Interviewer: The target is a response regulator from Alphaproteobacteria, possibly just one domain of it: MEQPTVLVVERDILVRQPLAQYLRDCGYQVLEAIDADEARQALSERGGQIAVTLIDVKGVPSEHGFALANWIRSGHPGIKVLLGGTIAKVMQLAGDLCNEGPDGHLDYRTVLDHIRRLLAGREEGSTR

The starting design is an 82-residue minibinder: SDKKEDRKIYRRLIFALYLLIVLIKEKKKGNTKKARKIIKEEKKIYKKEIKYLKKRIKTKKNREFYEIAKFIYKVLKLLLKN

Structure prediction before any mutation:
């Protein structure tokens, strides 16, 4: 089965980056959009690859988020649309996607070690 | 019930660890104003979370959650200090 793709619509880079990395570490391909216009473009170009669109409506006018959801449902009925309005709700939705509960397989120790290395100044945010 | 709550705690802790990665990187880049606002908000949350998780210690897993939350809080404090 091809790696399913999640489209993450989130304006705040400080929320979007860890959310996208979390989903990538769970085995998803992730496309990122900062607003509805970028999301529509990604869906028009790569909609056949997108299984889920996760929309954080905080900081984006809510009618734009709801309008995007309706647009997706009309033009791409096979895509699951998830709406979150808080960091906690977005985390819950992402966790459901990753199956992190009792069946979770993501090892938090790897992430802890990454943080320890960053704090010690040994690892750059990107290899290049 | 306890399984459901453990799942919620684990998800919050994991996401917070990923958020710490971004906050550390943003501070290294010099984007400290936006990072400080989020750090302050998360610090408030984790001050309460530590108290909650301490009361919930009954297994090795629950103690591990408590230790992770303390680590998150320590890092958040460190990031505000600098």
């Amino acid at each position: 089965m091809e790696q399913p793709t999640v489209l993450v619509v989130e304006r705040d880079i400080l929320v979007r980056q860890p959310l996208a990395q979390y989903l990538r570490d769970c085995g998803y391909q992730v496309l990122e959009a900062i607003d509805a216009d970028e999301a529509r473009q990604a869906l028009s170009e790569r909609g056949g690859q997108i299984a889920v669109t996760l929309i954080d409506v905080k900081g984006v006018p809510s009618e734009h988020g709801f309008a995007l959801a309706n647009w997706i449902r009309s033009g791409h009925p096979g895509i699951k649309v998830l709406l979150g309005g808080t960091i906690a709700k977005v985390m819950q939705l992402a966790g459901d996607l990753c199956n992190e509960g009792p069946d979770g397989h993501l090892d938090y120790r790897t992430v802890l070690d990454h943080i320890r290395r960053l704090l010690a100044g040994r690892e750059e945010g990107s290899t290049r | 019930s306890d399984k459901k709550e453990d799942r919620k705690i684990y998800r919050r802790l994991i996401f917070a660890l990923y958020l710490l990665i971004v906050l550390i990187k943003e501070k290294k880049k010099g984007n400290t104003k936006k990072a400080r606002k989020i750090i302050k908000e998360e610090k408030k949350i984790y001050k309460k979370e530590i108290k909650y998780l301490k009361k919930r210690i009954k297994t090795k897993k629950n103690r591990e959650f408590y230790e992770i939350a303390k680590f998150i809080y320590k890092v958040l404090k460190l990031l505000l200090k600098n």

Where do they meet?

Designer: On a largely helical, hydrophobic surface. The binder's first helix lies across target L19, Y22, M91, V111 and I115. Its second touches target L14, and its third reaches target Y108, L112 and L119. Every structure and outcome here is a computed prediction, with no experimental measurement behind it.

Interviewer: What happens with the binder mutations F15Y, I24E and E64D?

Designer: Predicted affinity decreases sharply, so the starting design remains the parent. Originally, binder F15 touches target L19 and M91, I24 touches target L119, and E64 forms a salt bridge with target R109. The candidate has no reliable pose to inspect, though adding polar groups at hydrophobic contacts could be costly.

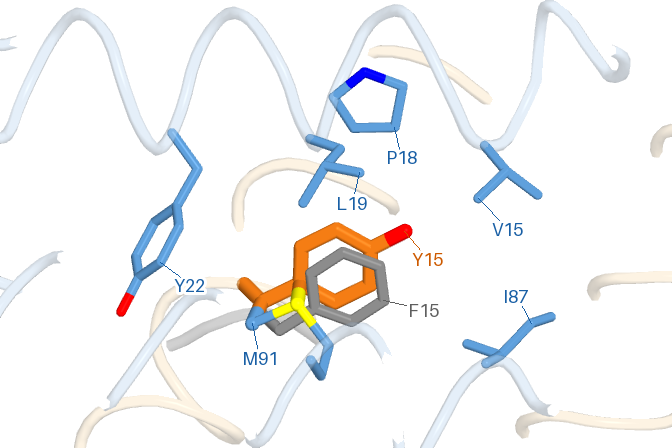
Binder F15Y near target L19, Y22 and M91, with the old side chain gray, the new one orange and target residues blue. Each close-up shows one of several predicted models, with close polar atoms joined by dashes; only those that persist from model to model count as bonds in the text.

Interviewer: How about R12F with K34Q?

Designer: This candidate ranks higher and becomes the parent. Binder R12 has no consistent partner, whereas F12 rests on target M91. In the second helix, K34 only grazes target L14, while Q34 sits against it and hydrogen-bonds to target D12. Either gain could be responsible.

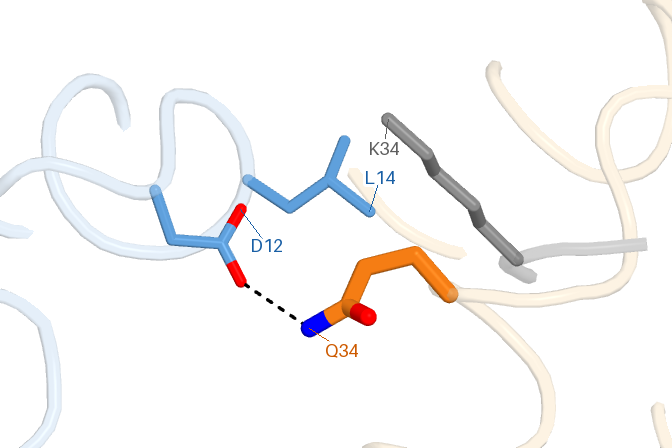
Binder K34Q beside target D12 and L14.

Interviewer: And A16E, Q34E and E64D?

Designer: The modelled interaction gets weaker, and the parent stays. Binder E34 loses the hydrogen bond to target D12, plausibly because the two acids repel. The shorter D64 loses its hydrogen bond to target Y108. Binder position 16 hardly reaches target M91 either way.

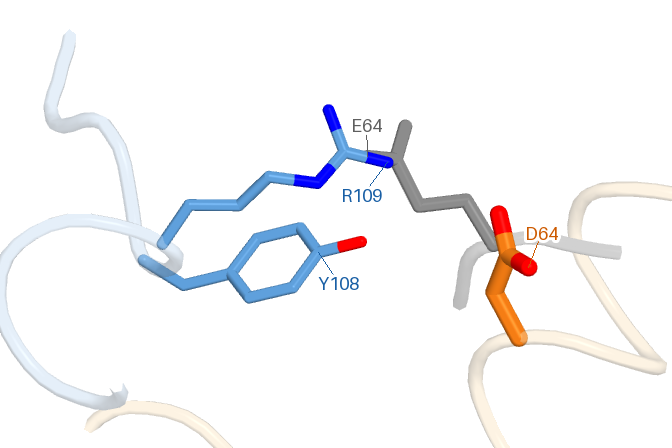
Binder E64D with target Y108 and R109.

Interviewer: What do R11H, V22A and I45V do?

Designer: Predicted affinity increases, and all three carry forward. Binder H11 keeps arginine's contacts with target G95, C98 and N99, adds target G104, and gains a side-chain hydrogen bond to target Y22. A22 keeps target P18 but releases target L14, and V45 draws back from target A88. Histidine's added contacts may help, but its effect isn't isolated.

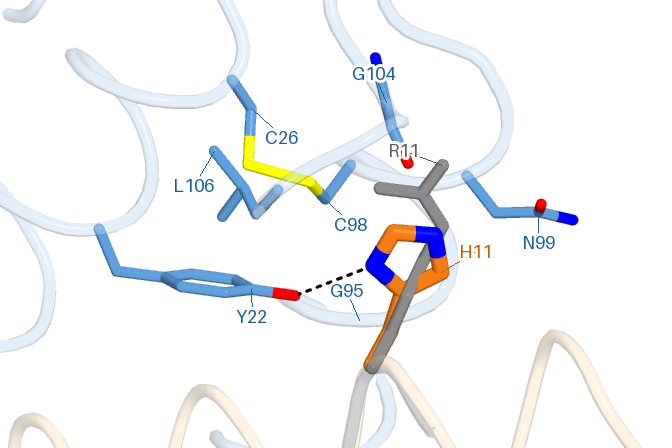
Binder R11H among target Y22, G95, C98, N99 and G104.

Interviewer: Suppose we combine R7K and F15Y.

Designer: That is expected to hurt, so neither is kept. Binder K7 touches target N99 just as arginine does. F15, however, nestles among target P18, L19, Y22, V90, M91 and A94, and tyrosine loses V90 and A94. Its hydroxyl may fit poorly in this hydrophobic pocket.

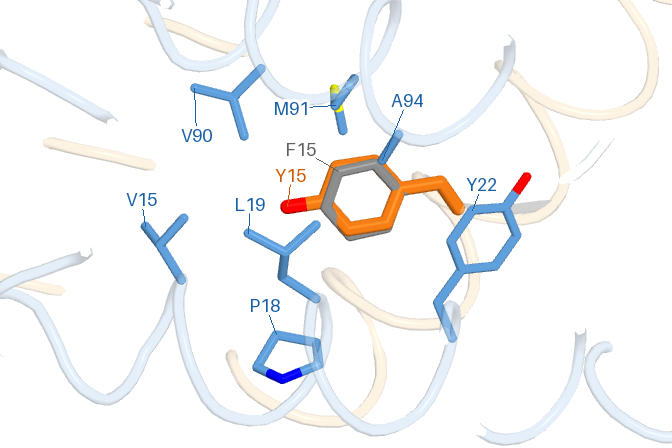
Binder F15Y amid target P18, L19, Y22, V90, M91 and A94.

Interviewer: What about A16I with A22V?

Designer: The candidate ranks lower and is dropped. Binder I16 now leans on target M91 and V22 regains target L14, but binder F15 loses target P18. The extra bulk may nudge the first helix out of its best fit.

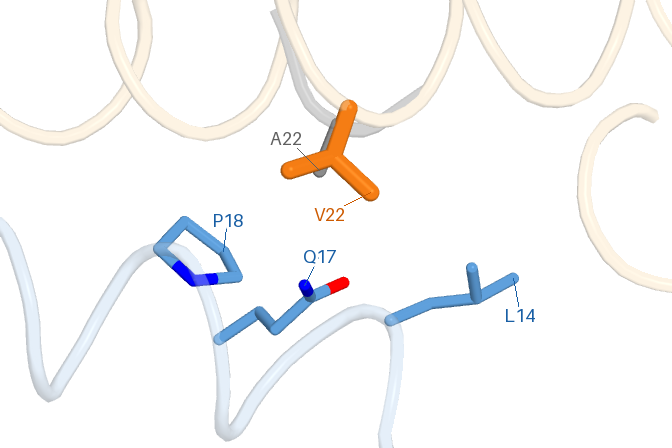
Binder A22V next to target L14, Q17 and P18.

Interviewer: How do L17Y and F71R fare?

Designer: The modelled interaction gets much weaker, leaving the parent in place. There, binder L17 meets target V111 and I115, and F71, in the third helix, covers target L112 and I115. The candidate's pose is too uncertain to read, but a bulky phenol and a charge seem ill suited to that aliphatic patch.

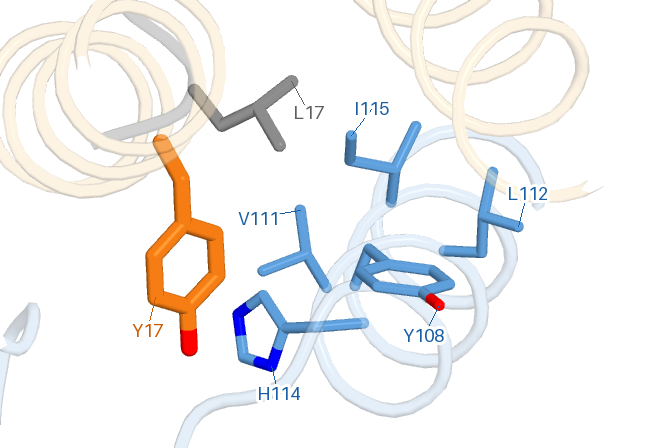
Binder L17Y near target V111, L112 and I115.

Interviewer: And H11F with L17W?

Designer: They are expected to hurt badly, and both are discarded. Again no dependable pose emerges. Phenylalanine cannot make binder H11's side-chain hydrogen bond to target Y22, and tryptophan may be too large for the space binder L17 fills against target V111 and I115.

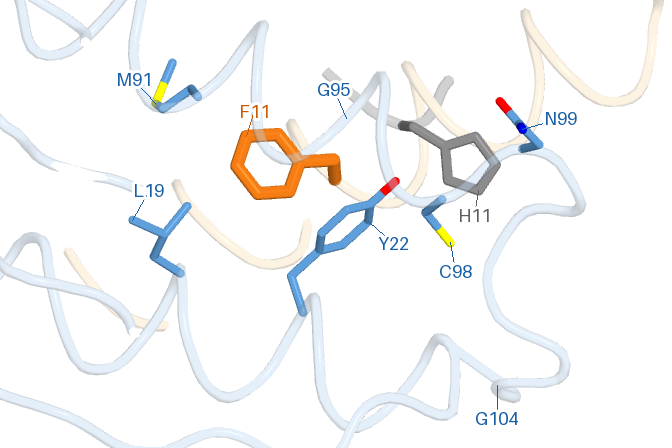
Binder H11F near target Y22, G95, C98 and N99.

Interviewer: What comes of L20R, E41D and E42V?

Designer: Predicted affinity decreases steeply, so the parent stands. Binder L20's contact with target I115, E41's salt bridge to target K58 and E42's contact with target I87 all disappear. The binder also shifts, and its Y10 loses a hydrogen bond to the backbone of target L106. Arginine on a hydrophobic surface is one possible trigger.

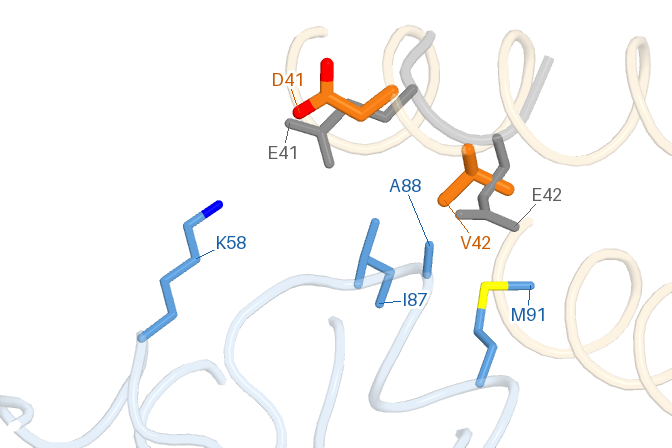
Binder E41D and E42V with target K58, I87, A88 and M91.

Interviewer: Take F15L, E26D and E64K.

Designer: This candidate ranks far lower and is set aside. Of the pocket around binder F15, leucine reaches only target Y22 and M91, suggesting it underfills the space. K64 gives up glutamate's hydrogen bond to target Y108 and salt bridge to target R109. D26 still touches target L14.

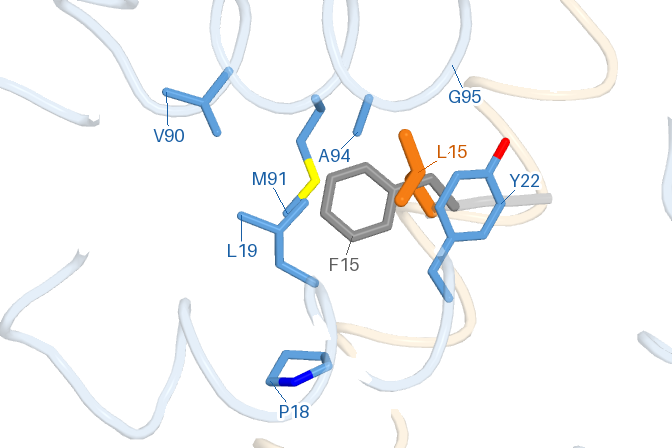
Binder F15L among target P18, L19, Y22, M91 and A94.

Interviewer: What about I14M and Y46M?

Designer: The modelled interaction gets stronger, giving a new parent. Binder M14 touches target Y22, L106 and Y108, as isoleucine does, and position 46 still only brushes target M91. Elsewhere, binder L17 gains target L112, and L19 and E41 gain target I87, though some contacts go, including binder H11's side-chain hydrogen bond. Flexible methionine may let the helices settle differently, but the cause is unclear.

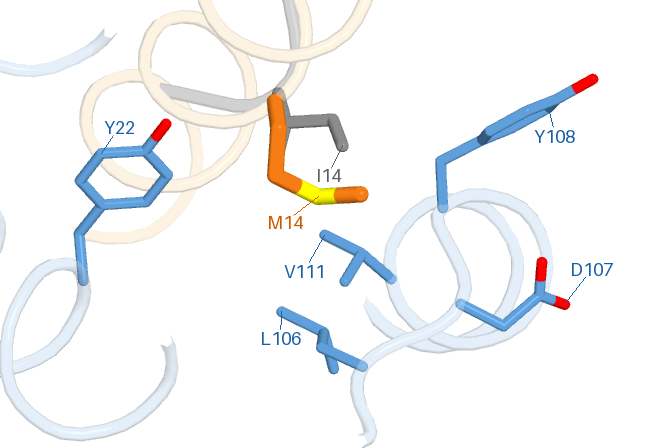
Binder I14M beside target Y22, L106 and Y108.

Interviewer: And H11R, F12R and E42H?

Designer: Predicted affinity is essentially unchanged, so we keep the parent. Binder R11 retains target G95, C98 and N99, R12 still lies on target M91, and H42 loosens from that methionine. Arginine's long aliphatic stem can apparently stand in for either ring here.

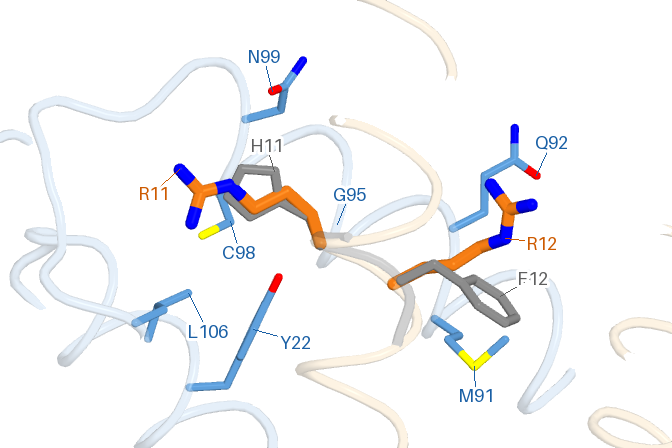
Binder H11R and F12R near target M91, G95, C98 and N99.

Interviewer: How does L20F with E41D turn out?

Designer: It ranks much lower, and neither mutation survives. Yet binder F20 presses on target I115, which leucine only skims in this parent, and D41 keeps both the salt bridge to target K58 and the contact with target I87. The contacts don't explain this result.

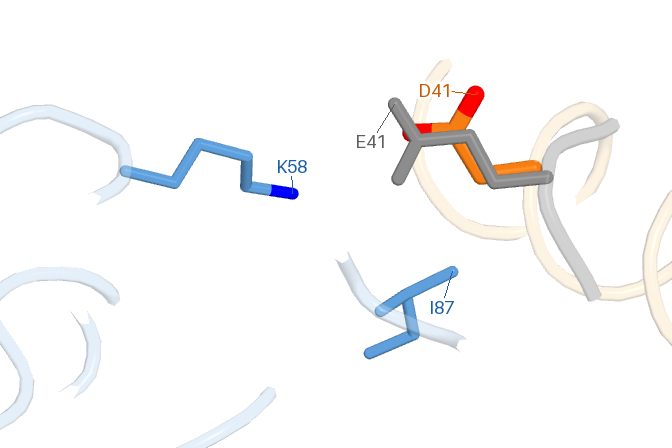
Binder E41D with target K58 and I87.

Interviewer: What if R7E accompanies F15Y?

Designer: Predicted affinity decreases greatly, and the parent holds. Binder E7 loses arginine's hydrogen bond to target N99, although H11 picks one up. Binder Y15 again loses target A94. The drop is larger than with R7K, hinting that an acid at position 7 adds a cost, though the parents differ.

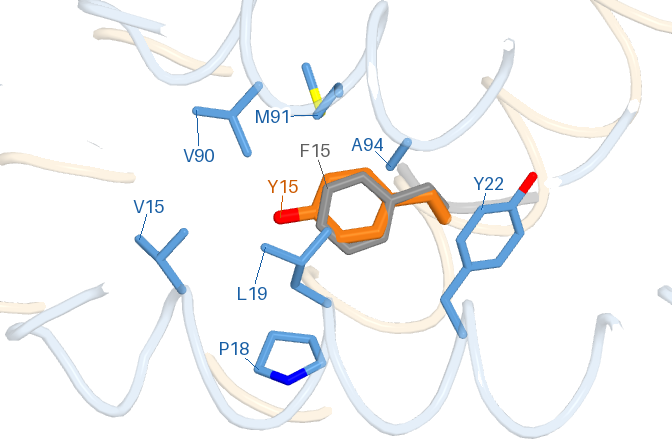
Binder F15Y near target P18, L19, Y22, M91 and A94.

Interviewer: And F15Y paired with H11R?

Designer: The pair is expected to hurt and isn't adopted. Binder Y15 keeps phenylalanine's partners this time, and R11 adds hydrogen bonds to the backbone of target G95 and C98, while binder R7 loses its bond to target N99. Since H11R appears in an earlier neutral candidate, suspicion falls on tyrosine, perhaps through the cost of burying its hydroxyl.

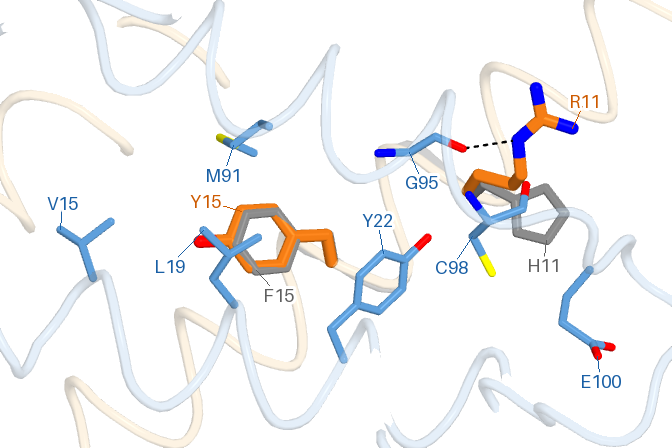
Binder F15Y and H11R with target L19, Y22, M91, G95 and C98.

Interviewer: What do A35K and F71N give?

Designer: A weaker modelled interaction, so the parent is unchanged. Binder K35 makes firmer contact with target L14, but N71 keeps only target I115, losing L112. Binder I24 also slips off target L119. A small polar amide probably covers this patch less well than phenylalanine.

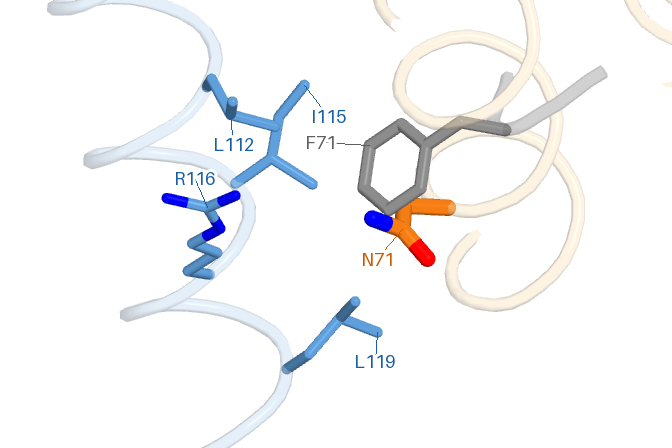
Binder F71N near target L112, I115 and L119.

Interviewer: How about F65L and V75T?

Designer: Predicted affinity increases, and the candidate becomes the parent. Binder position 65 has no lasting target contact before or after, and T75, shaped much like valine, still meets target L119. The gains are distant: binder Y10 and H11 add hydrogen bonds to the backbone of target Y108 and G104, respectively. Any effect is probably indirect.

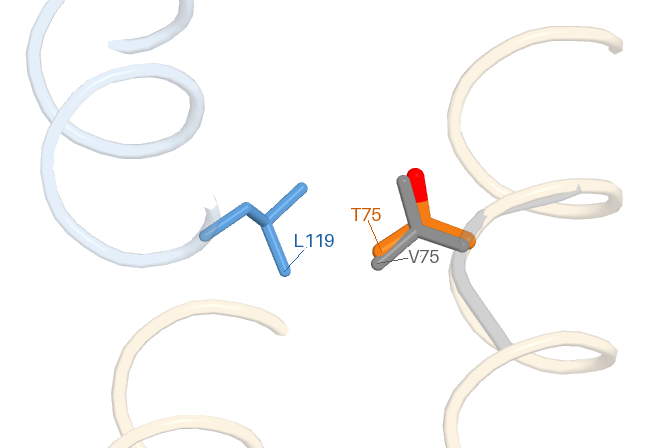
Binder V75T beside target L119.

Interviewer: And Y10F, A22G and K37F?

Designer: The candidate ranks about level, so the parent is retained. Binder F10 still touches target Y108 but loses the hydrogen bonds to the backbone of target L106 and Y108. G22 lets go of target P18. F37 replaces a like-charge approach to target K58 with packing, though binder E41 loses its salt bridge there. Gains and losses may cancel.

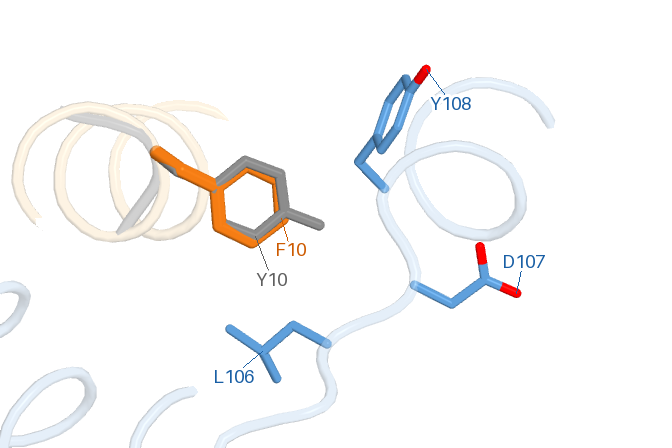
Binder Y10F with target L106, D107 and Y108.

Interviewer: Which design is best overall?

Designer: The one carrying R11H, R12F, I14M, V22A, K34Q, I45V, Y46M, F65L and V75T. It ranks far higher than the start, with a confidently predicted interface: SDKKEDRKIYHFLMFALYLLIALIKEKKKGNTKQARKIIKEEKKVMKKEIKYLKKRIKTKKNRELYEIAKFIYKTLKLLLKN

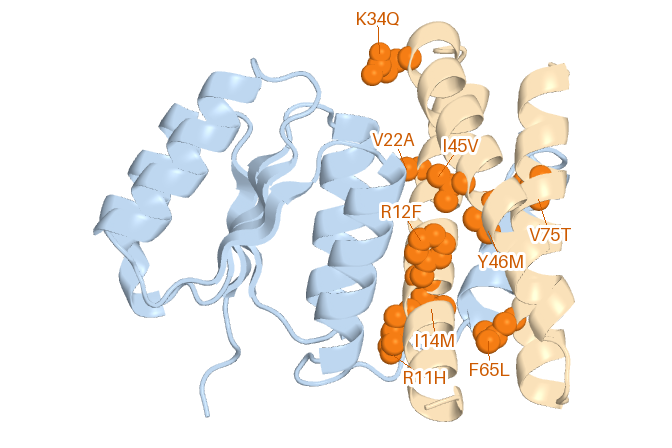
The final complex, with the target pale blue, the binder pale orange and side chains that differ from the start as orange spheres.

Interviewer: What does this target want from a binder?

Designer: The predictions favor a hydrophobic core, with the caution that no mutation is tested alone. Binder F15 fills the pocket at target L19, Y22, M91 and A94, and M14 lies between target Y22 and Y108. Binder L17, L20, I24 and F71 cover the stretch from target V111 to L119.

Around that core, they favor polar partners: binder Q34 for target D12, E41 for target K58, and histidine or arginine at binder position 11 near target G95 and C98. Binder Y10 bonds to the target backbone, though it may be replaceable, and alanine suffices at binder position 22.

The changes to avoid, judging by the lower-ranked candidates, are tyrosine or leucine at binder position 15, large aromatics at 17 or 20, and charged or polar side chains at 20, 24 or 71. The predictions also lean against an acid facing target D12, shortening binder E41, and shortening or reversing the charge of binder E64.